Engineer: The site on the globin from Croceicoccus naphthovorans mixes aromatic and aliphatic side chains with arginines, so a binder has to cover greasy surface while accommodating positive charge. How does a 73-residue minibinder manage both?

The target sequence is: MTTVREPTTPYEALGGADTFRRIVDRFYDLMDSEPRFAELRAMHAADLAPMREALASFLGGWAGGPRDWFEANPGRCMFSVHGEFPIDATTAGQWADAMKQAISEADMPSADLAAQLSQRLTAMARAMGAN

The starting binder is: SREAKDFVLEVASSNLFNDFEDVLGYFLPRFSRSELEEVLAELRRQIPSAPPTNRPKKEEAAREIERILRERQ

Predicted starting complex, target first:
Amino acid sequence: MTTVREPTTPYEALGGADTFRRIVDRFYDLMDSEPRFAELRAMHAADLAPMREALASFLGGWAGGPRDWFEANPGRCMFSVHGEFPIDATTAGQWADAMKQAISEADMPSADLAAQLSQRLTAMARAMGAN
Amino acid sequence: SREAKDFVLEVASSNLFNDFEDVLGYFLPRFSRSELEEVLAELRRQIPSAPPTNRPKKEEAAREIERILRERQ
């Protein structure tokens, strides 16, 4: 058995734009509906639609997909846009928990790569919240 | 913090996602001298046996920490 194609990016291996939209939509649905995420929810505007678009676009490019977010936000990164928000251990933990659950529910093509995505995003959130 | 130090070391050991330069740029300036020294020591311990795929990232992180420590003298 031979293949002439090789996987190129985590973005493609995880299922591309559709996968990131599912993860992000579920992430914000959880944040908006479950009391255990109340502190995190309170940091966000009443309308989450702009955040859904921004986060999906960012995560896609971060994973190797289209760079639309970075082109629209030159000189910015995930960390620099959060300078306005008081991230602490509580809200970072809520972010990590909601993201972990959203990823687990997204029915991704690769369970191994989904686990690596979840681990990296939760570790990042916790690292930001510990400072 | 323990979490941030571990995260920087983890990112230096992986090529999976496009975040290495941003992670260094955000976390390293926020570390205390002792945190920088701890991470540098661990990177130096890891580099001799690091796989070719991630040794350059560890070396870059070490150089950046060394630069910051020199600036704070």
């Amino acid at each position: 058995m031979t293949t002439v194609r090789e996987p190129t990016t985590p973005y493609e291996a995880l299922g591309g734009a559709d996968t990131f939209r599912r993860i992000v939509d579920r992430f914000y649905d959880l944040m908006d509906s479950e009391p255990r995420f109340a502190e995190l929810r309170a940091m966000h505007a009443a309308d989450l639609a702009p955040m859904r678009e921004a986060l999906a676009s960012f995560l896609g490019g971060w994973a190797g997909g289209p760079r639309d977010w970075f082109e629209a936000n030159p000189g910015r990164c995930m960390f620099s846009v959060h300078g306005e928000f008081p991230i602490d251990a509580t809200t970072a933990g809520q972010w990590a928990d909601a993201m972990k659950q959203a990823i687990s529910e997204a029915d991704m093509p690769s369970a191994d790569l989904a686990a690596q995505l979840s681990q990296r995003l939760t570790a990042m959130a916790r690292a930001m919240g510990a400072n | 913090s323990r979490e941030a130090k571990d995260f920087v070391l983890e990112v230096a050991s992986s090529n999976l996602f496009n975040d290495f330069e941003d992670v260094l740029g955000y976390f390293l300036p926020r570390f205390s001298r002792s945190e920088l020294e701890e991470v540098l020591a661990e990177l130096r311990r890891q580099i001799p046996s690091a796989p070719p795929t991630n040794r350059p990232k560890k070396e870059e992180a070490a150089r950046e920490i060394e630069r910051i420590l020199r600036e704070r003298q």

Analyst: It starts by laying its first two helices, and the loop between them, against the site. Every structure and change in binding described here is predicted, not measured. Each step is compared with the working design, the best one so far.

Engineer: Would S1N, F7Q and F17V together be a gain or a loss for binding?

Analyst: A large predicted loss. In the starting binder, S1 touches target A130, F7 in helix 1 lies against target R120, A123, M124 and A127, and loop residue F17 nestles among target P10, W62, A63, Q116, L117 and R120. The variant cannot be placed reliably. Removing both rings probably strips away important hydrophobic contact, though the changes are not separated.

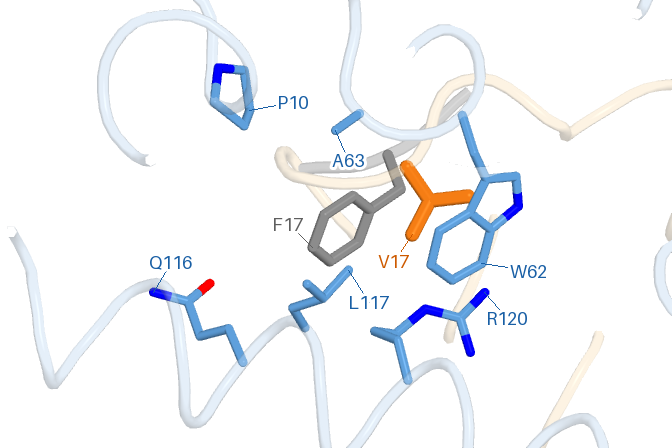
F17V is shown with the old side chain in gray, the new one in orange, and target P10, W62, A63, Q116, L117 and R120 in blue. The close-ups each come from a single predicted structure, whose polar contacts are dashed; the discussion ignores those that don't recur across predictions.

Engineer: I'm thinking about G25A for the binder. Worth it?

Analyst: Not for binding; little change is expected. Neither glycine nor alanine at this helix 2 position keeps contact with the target. Binder N18 picks up a hydrogen bond to the backbone of target G61, without evident benefit, and G25 stays.

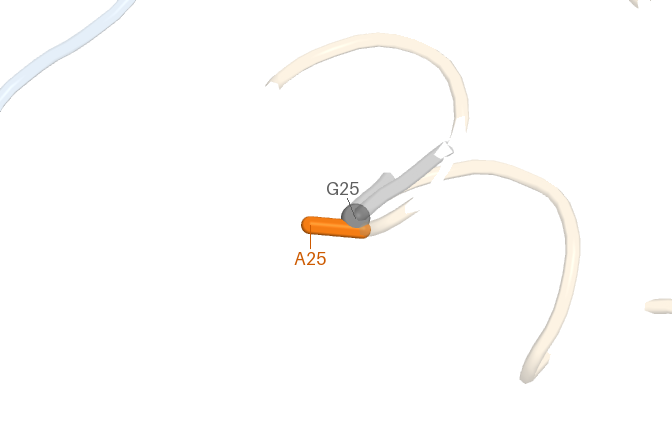
G25A is shown, with no target residue near enough to draw.

Engineer: How does N54L compare with the working design in affinity?

Analyst: It is predicted to fall short. Position 54, in helix 4, has no lasting target contact either way. Elsewhere, binder E21 gains a salt bridge to target R67 and contact with F70, and binder Y26 reaches target C77, while binder V23 leaves target F79. These indirect shifts do not clearly explain the loss.

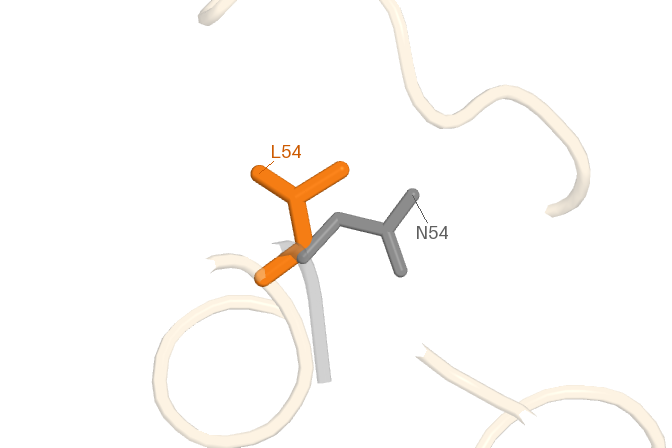
N54L is shown with the old binder laid onto the new pose and no target residue close enough to draw.

Engineer: Could E10Q with Y26F weaken the interaction?

Analyst: Yes, it is predicted to. Binder E10, in helix 1, hydrogen-bonds to target Q119 and forms a salt bridge with R120; neutral glutamine offers only a hydrogen bond to that arginine. In helix 2, binder residue 26 loses its hydroxyl and keeps target F79, but trades M128 for C77 and S80. Binder D22 and V23 also lose target F79, although binder F7 gains it. Either change could be responsible.

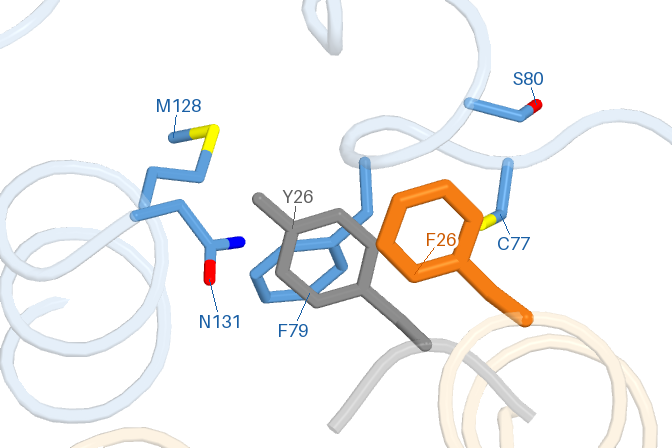
Y26F is shown beside target C77, F79, S80, M128 and N131.

Engineer: Before I put E10R with N18P on the order sheet, does the pair hurt binding?

Analyst: Yes, predicted binding suffers. Arginine at binder position 10 gives up the salt bridge to target R120 and only grazes Q119. In the binder loop, N18 rests against target W62 and shares a backbone hydrogen bond with it. Proline, which has no backbone NH and restricts loop shape, loses that bond and most of the contact. Both losses plausibly matter.

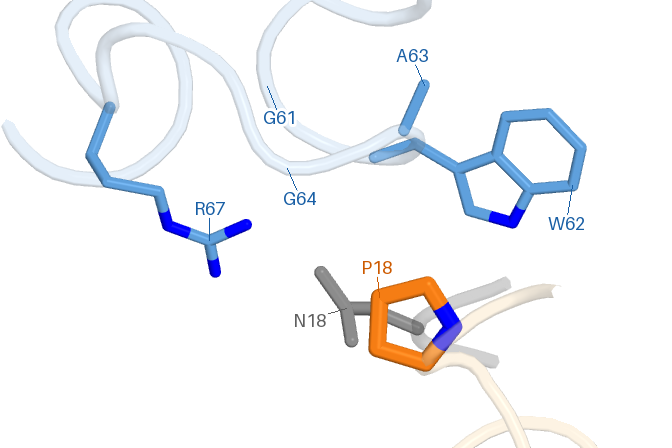
N18P is shown beside target G61, W62, A63, G64 and R67.

Engineer: Would N18F with F27Y be a gain or a loss?

Analyst: A large loss in modelled binding, with no dependable placement on the target. Binder F27, in helix 2, ordinarily sits against target F79, A127 and M128, nonpolar surroundings where a hydroxyl might lack a partner. A ring at binder position 18 might also disturb the backbone bond to target W62. Neither explanation is isolated.

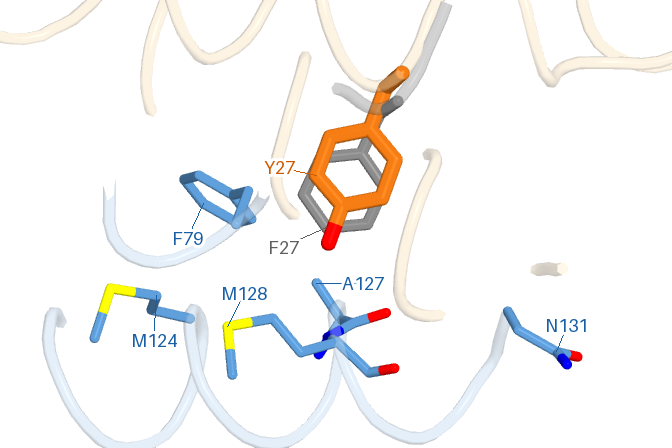
F27Y is shown with target F79, M124, A127, M128 and N131.

Engineer: What about F17W, N18Y and D19Q in the binder loop? Worth it?

Analyst: Probably not; binding is predicted to fall. Binder W17 keeps target P10, Q116, L117 and R120 but loses W62 and A63. Binder Y18 loses the backbone bond to target W62. Binder Q19 still touches that tryptophan, but lacks the aspartate's hydrogen bond to it and its salt bridge to target R120. Together, the changes seem to loosen the loop's hold around target W62.

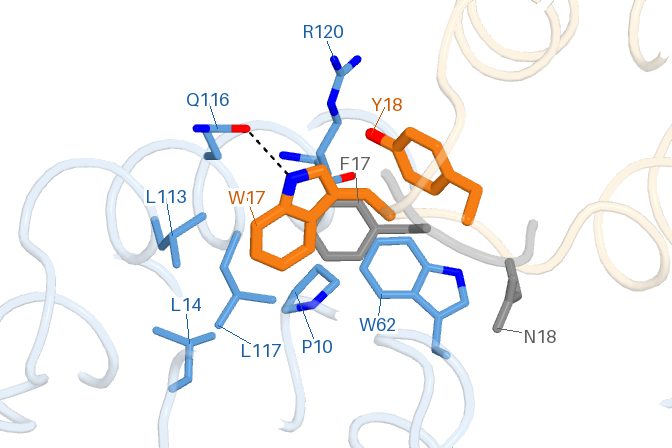
F17W and N18Y are shown with target residues including P10, W62, Q116, L117 and R120.

Engineer: How does F7W alone compare with the working design?

Analyst: It falls far short in predicted affinity, and no reliable bound arrangement emerges. Binder F7 fits against the target helix bearing R120, A123, M124 and A127. Tryptophan is also aromatic but larger, so the likely trouble is that this space cannot accommodate it.

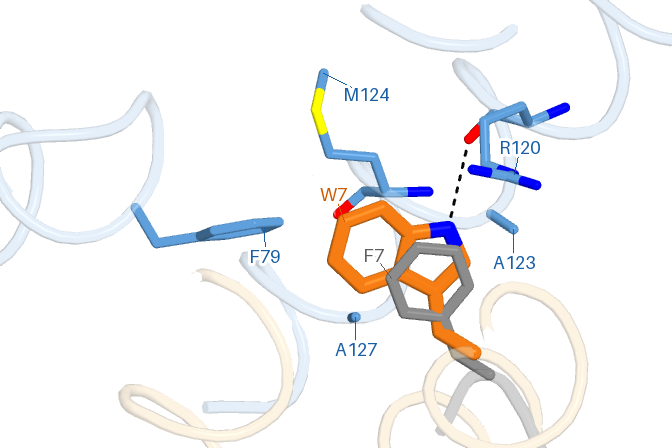
F7W is shown with target F79, R120, A123, M124 and A127.

Engineer: Could K5L with N18E weaken the interaction?

Analyst: Yes, weakening is expected. Binder position 5, in helix 1, makes no regular target contact before or after. Binder E18 keeps the backbone bond to target W62 but no longer packs against it. Binder S1 also loses target A130, and binder D22 loses target F79. Keeping that backbone bond is apparently not sufficient.

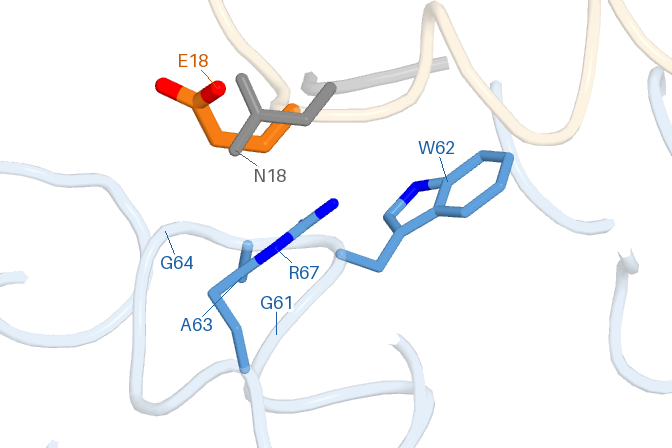
N18E is shown near target G61, W62, A63, G64 and R67.

Engineer: Before I order S1V, E10Q and D22N together, do they hurt binding?

Analyst: Yes, the prediction is that they do. Binder V1 scarcely reaches target A130, and binder Q10 keeps the hydrogen bond to target Q119 without the R120 salt bridge. In helix 2, binder N22 keeps target C77, adds M128 and bonds to the M78 backbone, but leaves F79. Binder V23, Y26 and F27 leave that ring too. The new contacts, including a salt bridge from binder E21 to target R67, apparently cannot compensate.

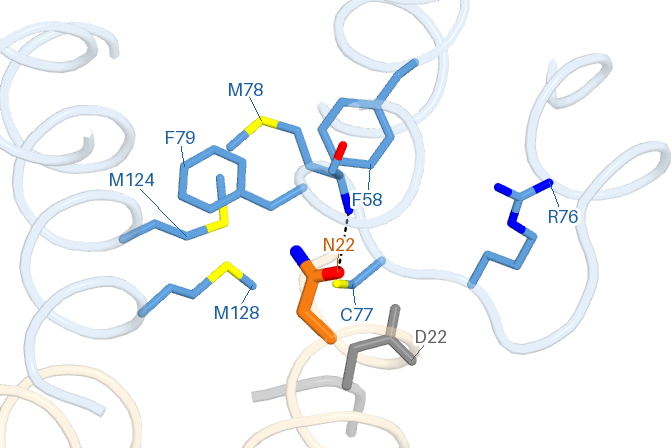
D22N is shown with target residues including C77, M78, F79 and M128.

Engineer: Would F17V with D22F be a gain or a loss?

Analyst: A large computed loss, leaving no trustworthy pose. Valine probably underfills the space that binder F17 occupies between target P10, W62 and L117, while phenylalanine at binder position 22 may crowd target C77 and F79. Both variants containing F17V fare very poorly, but each includes other changes.

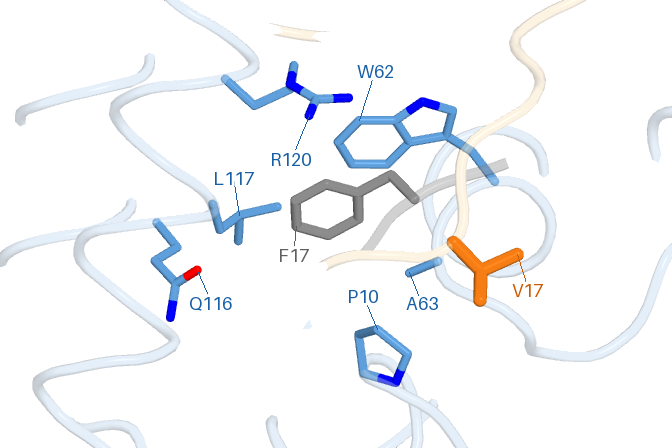
F17V is shown with the variant laid onto the earlier design's pose, among target P10, W62, A63, Q116, L117 and R120.

Engineer: I'm considering S1V by itself. Worth it?

Analyst: Probably not; predicted binding drops. Serine at the binder's N-terminus rests against target A130, whereas valine only brushes it, and binder E3 loses that alanine too. Binder N18 gains a hydrogen bond to the target G61 backbone. The branched side chain may keep the start of helix 1 from settling.

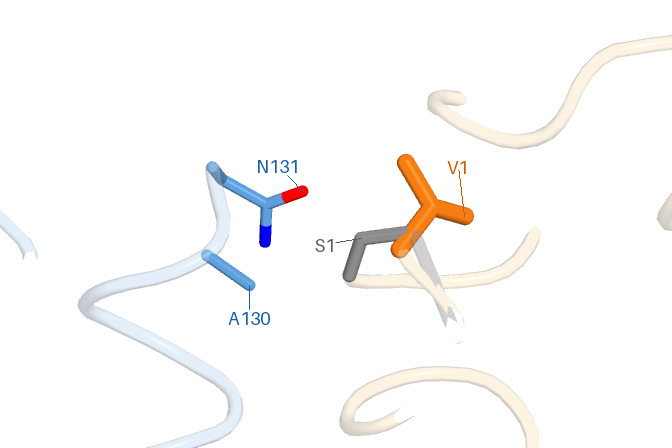
S1V is shown next to target A130 and N131.

Engineer: How does F17I compare with the working design in affinity?

Analyst: It is expected to fall short, so the starting binder remains the working design. Isoleucine keeps target W62 and A63 but loses P10, Q116, L117 and R120, and binder E10 loses its salt bridge to target R120. Hydrophobicity alone seems insufficient: the flat phenyl ring spans both sides of this pocket.

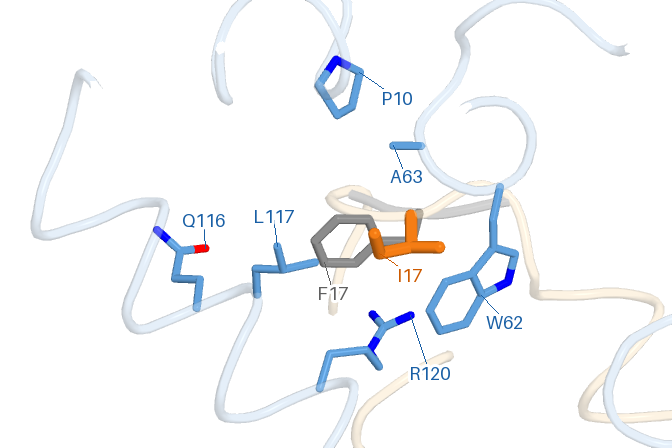
F17I is shown among target P10, W62, A63, Q116, L117 and R120.

Engineer: Could N18R with K57R weaken the interaction?

Analyst: Unlikely; the pair is predicted to strengthen it, and both changes enter the working design. Binder R18 preserves the backbone bond to target W62 and now lies against G64, although it brings positive charge near target R67. Binder position 57, in helix 4, has no consistent target contact either way. The loop contact may help, but neither change can take the credit alone.

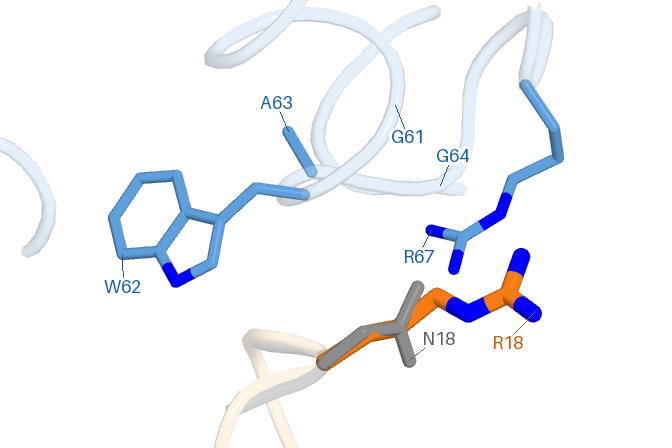
N18R is shown beside target G61, W62, A63, G64 and R67.

Engineer: Before E10M goes on the order sheet, does it hurt binding?

Analyst: No, it actually helps predicted binding, and it is carried forward. Binder position 10 exchanges its salt bridge with target R120 for packing against R120 and A123. Arginine has a hydrocarbon stem beneath its charged tip, and flexible methionine can plausibly cover both that stem and the alanine. The earlier glutamine and arginine variants surrender the salt bridge without gaining such packing.

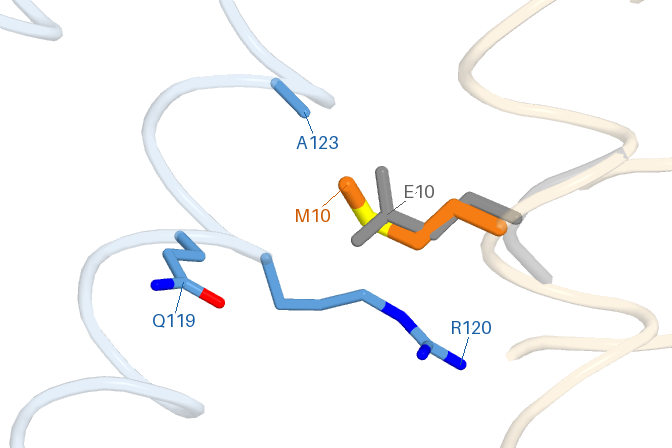
E10M is shown with target Q119, R120 and A123.

Engineer: Would D6E, N15G and R33T together be a gain or a loss?

Analyst: A predicted gain, and all three join the working design. They sit in the binder's helix 1, loop and helix 3 respectively, and none holds a target contact before or after. Binder S14 gains a backbone hydrogen bond to target R120. Glycine next door may let the loop adopt a suitable shape, but that is an inference from a combined change.

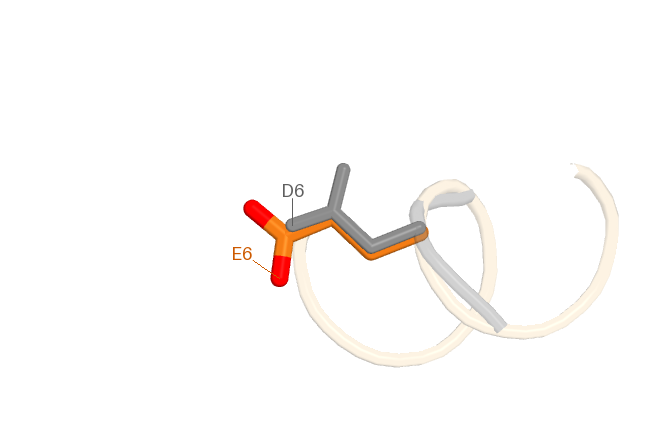
D6E is shown, with no target residue near enough to draw.

Engineer: I'm thinking about N54L, P56A and E60R. Worth it?

Analyst: Not for binding; it is expected to stay about the same, so they are not kept. None of these helix 4 positions engages the target steadily, before or after. Binder R57 comes near the like-charged target R120 with no evident net cost. The contacts do not explain why N54L is tolerated here but unfavorable alone in the starting binder.

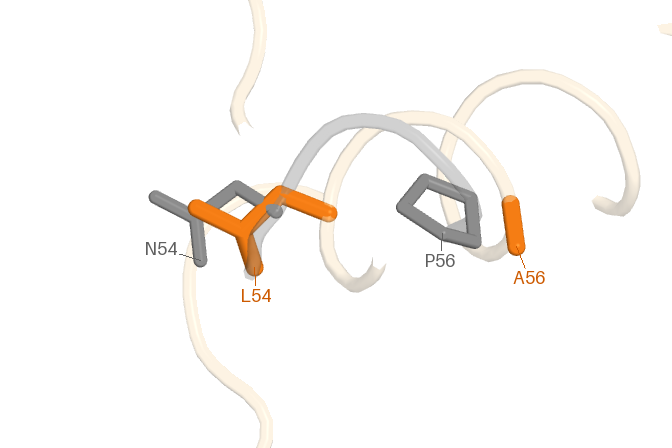
N54L and P56A are shown, with no target residue close enough to draw.

Engineer: Which design comes out best overall?

Analyst: The one carrying D6E, E10M, N15G, N18R, R33T and K57R. It is predicted to bind far better than the start, with a confidently modelled interface.

Its sequence is: SREAKEFVLMVASSGLFRDFEDVLGYFLPRFSTSELEEVLAELRRQIPSAPPTNRPRKEEAAREIERILRERQ

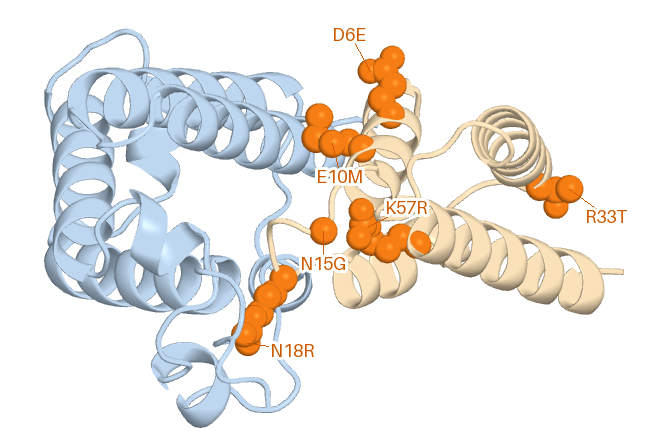
The final complex is shown with the target in pale blue, the binder in pale orange, and side chains that differ from the start as orange spheres.

Engineer: So what does this target want from a binder?

Analyst: The predictions favor closely fitted phenylalanines at binder positions 7 and 17, the first against target A123, M124 and A127, the second spanning target P10 and W62 to L117 and R120. At binder position 10 they prefer methionine lying along target R120 and A123 to a salt-bridging glutamate.

In the binder loop, the favored design has R18 bonding backbone to backbone with target W62, D19 linking target W62 and R120, and S14 bonding to target R120. Binder D22, V23, Y26 and F27 gather around target F79, and the small binder S1 rests on target A130. Support for the particular side chains at binder positions 18, 19, 22, 26 and 27 comes only from contacts and combined changes.

The predictions argue most directly against tryptophan at binder position 7, isoleucine at 17 and valine at 1. More tentatively, they discourage valine at 17, proline or aromatic rings at 18, dropping a salt bridge to target R120 with no packing in its place, and pulling helix 2 away from target F79.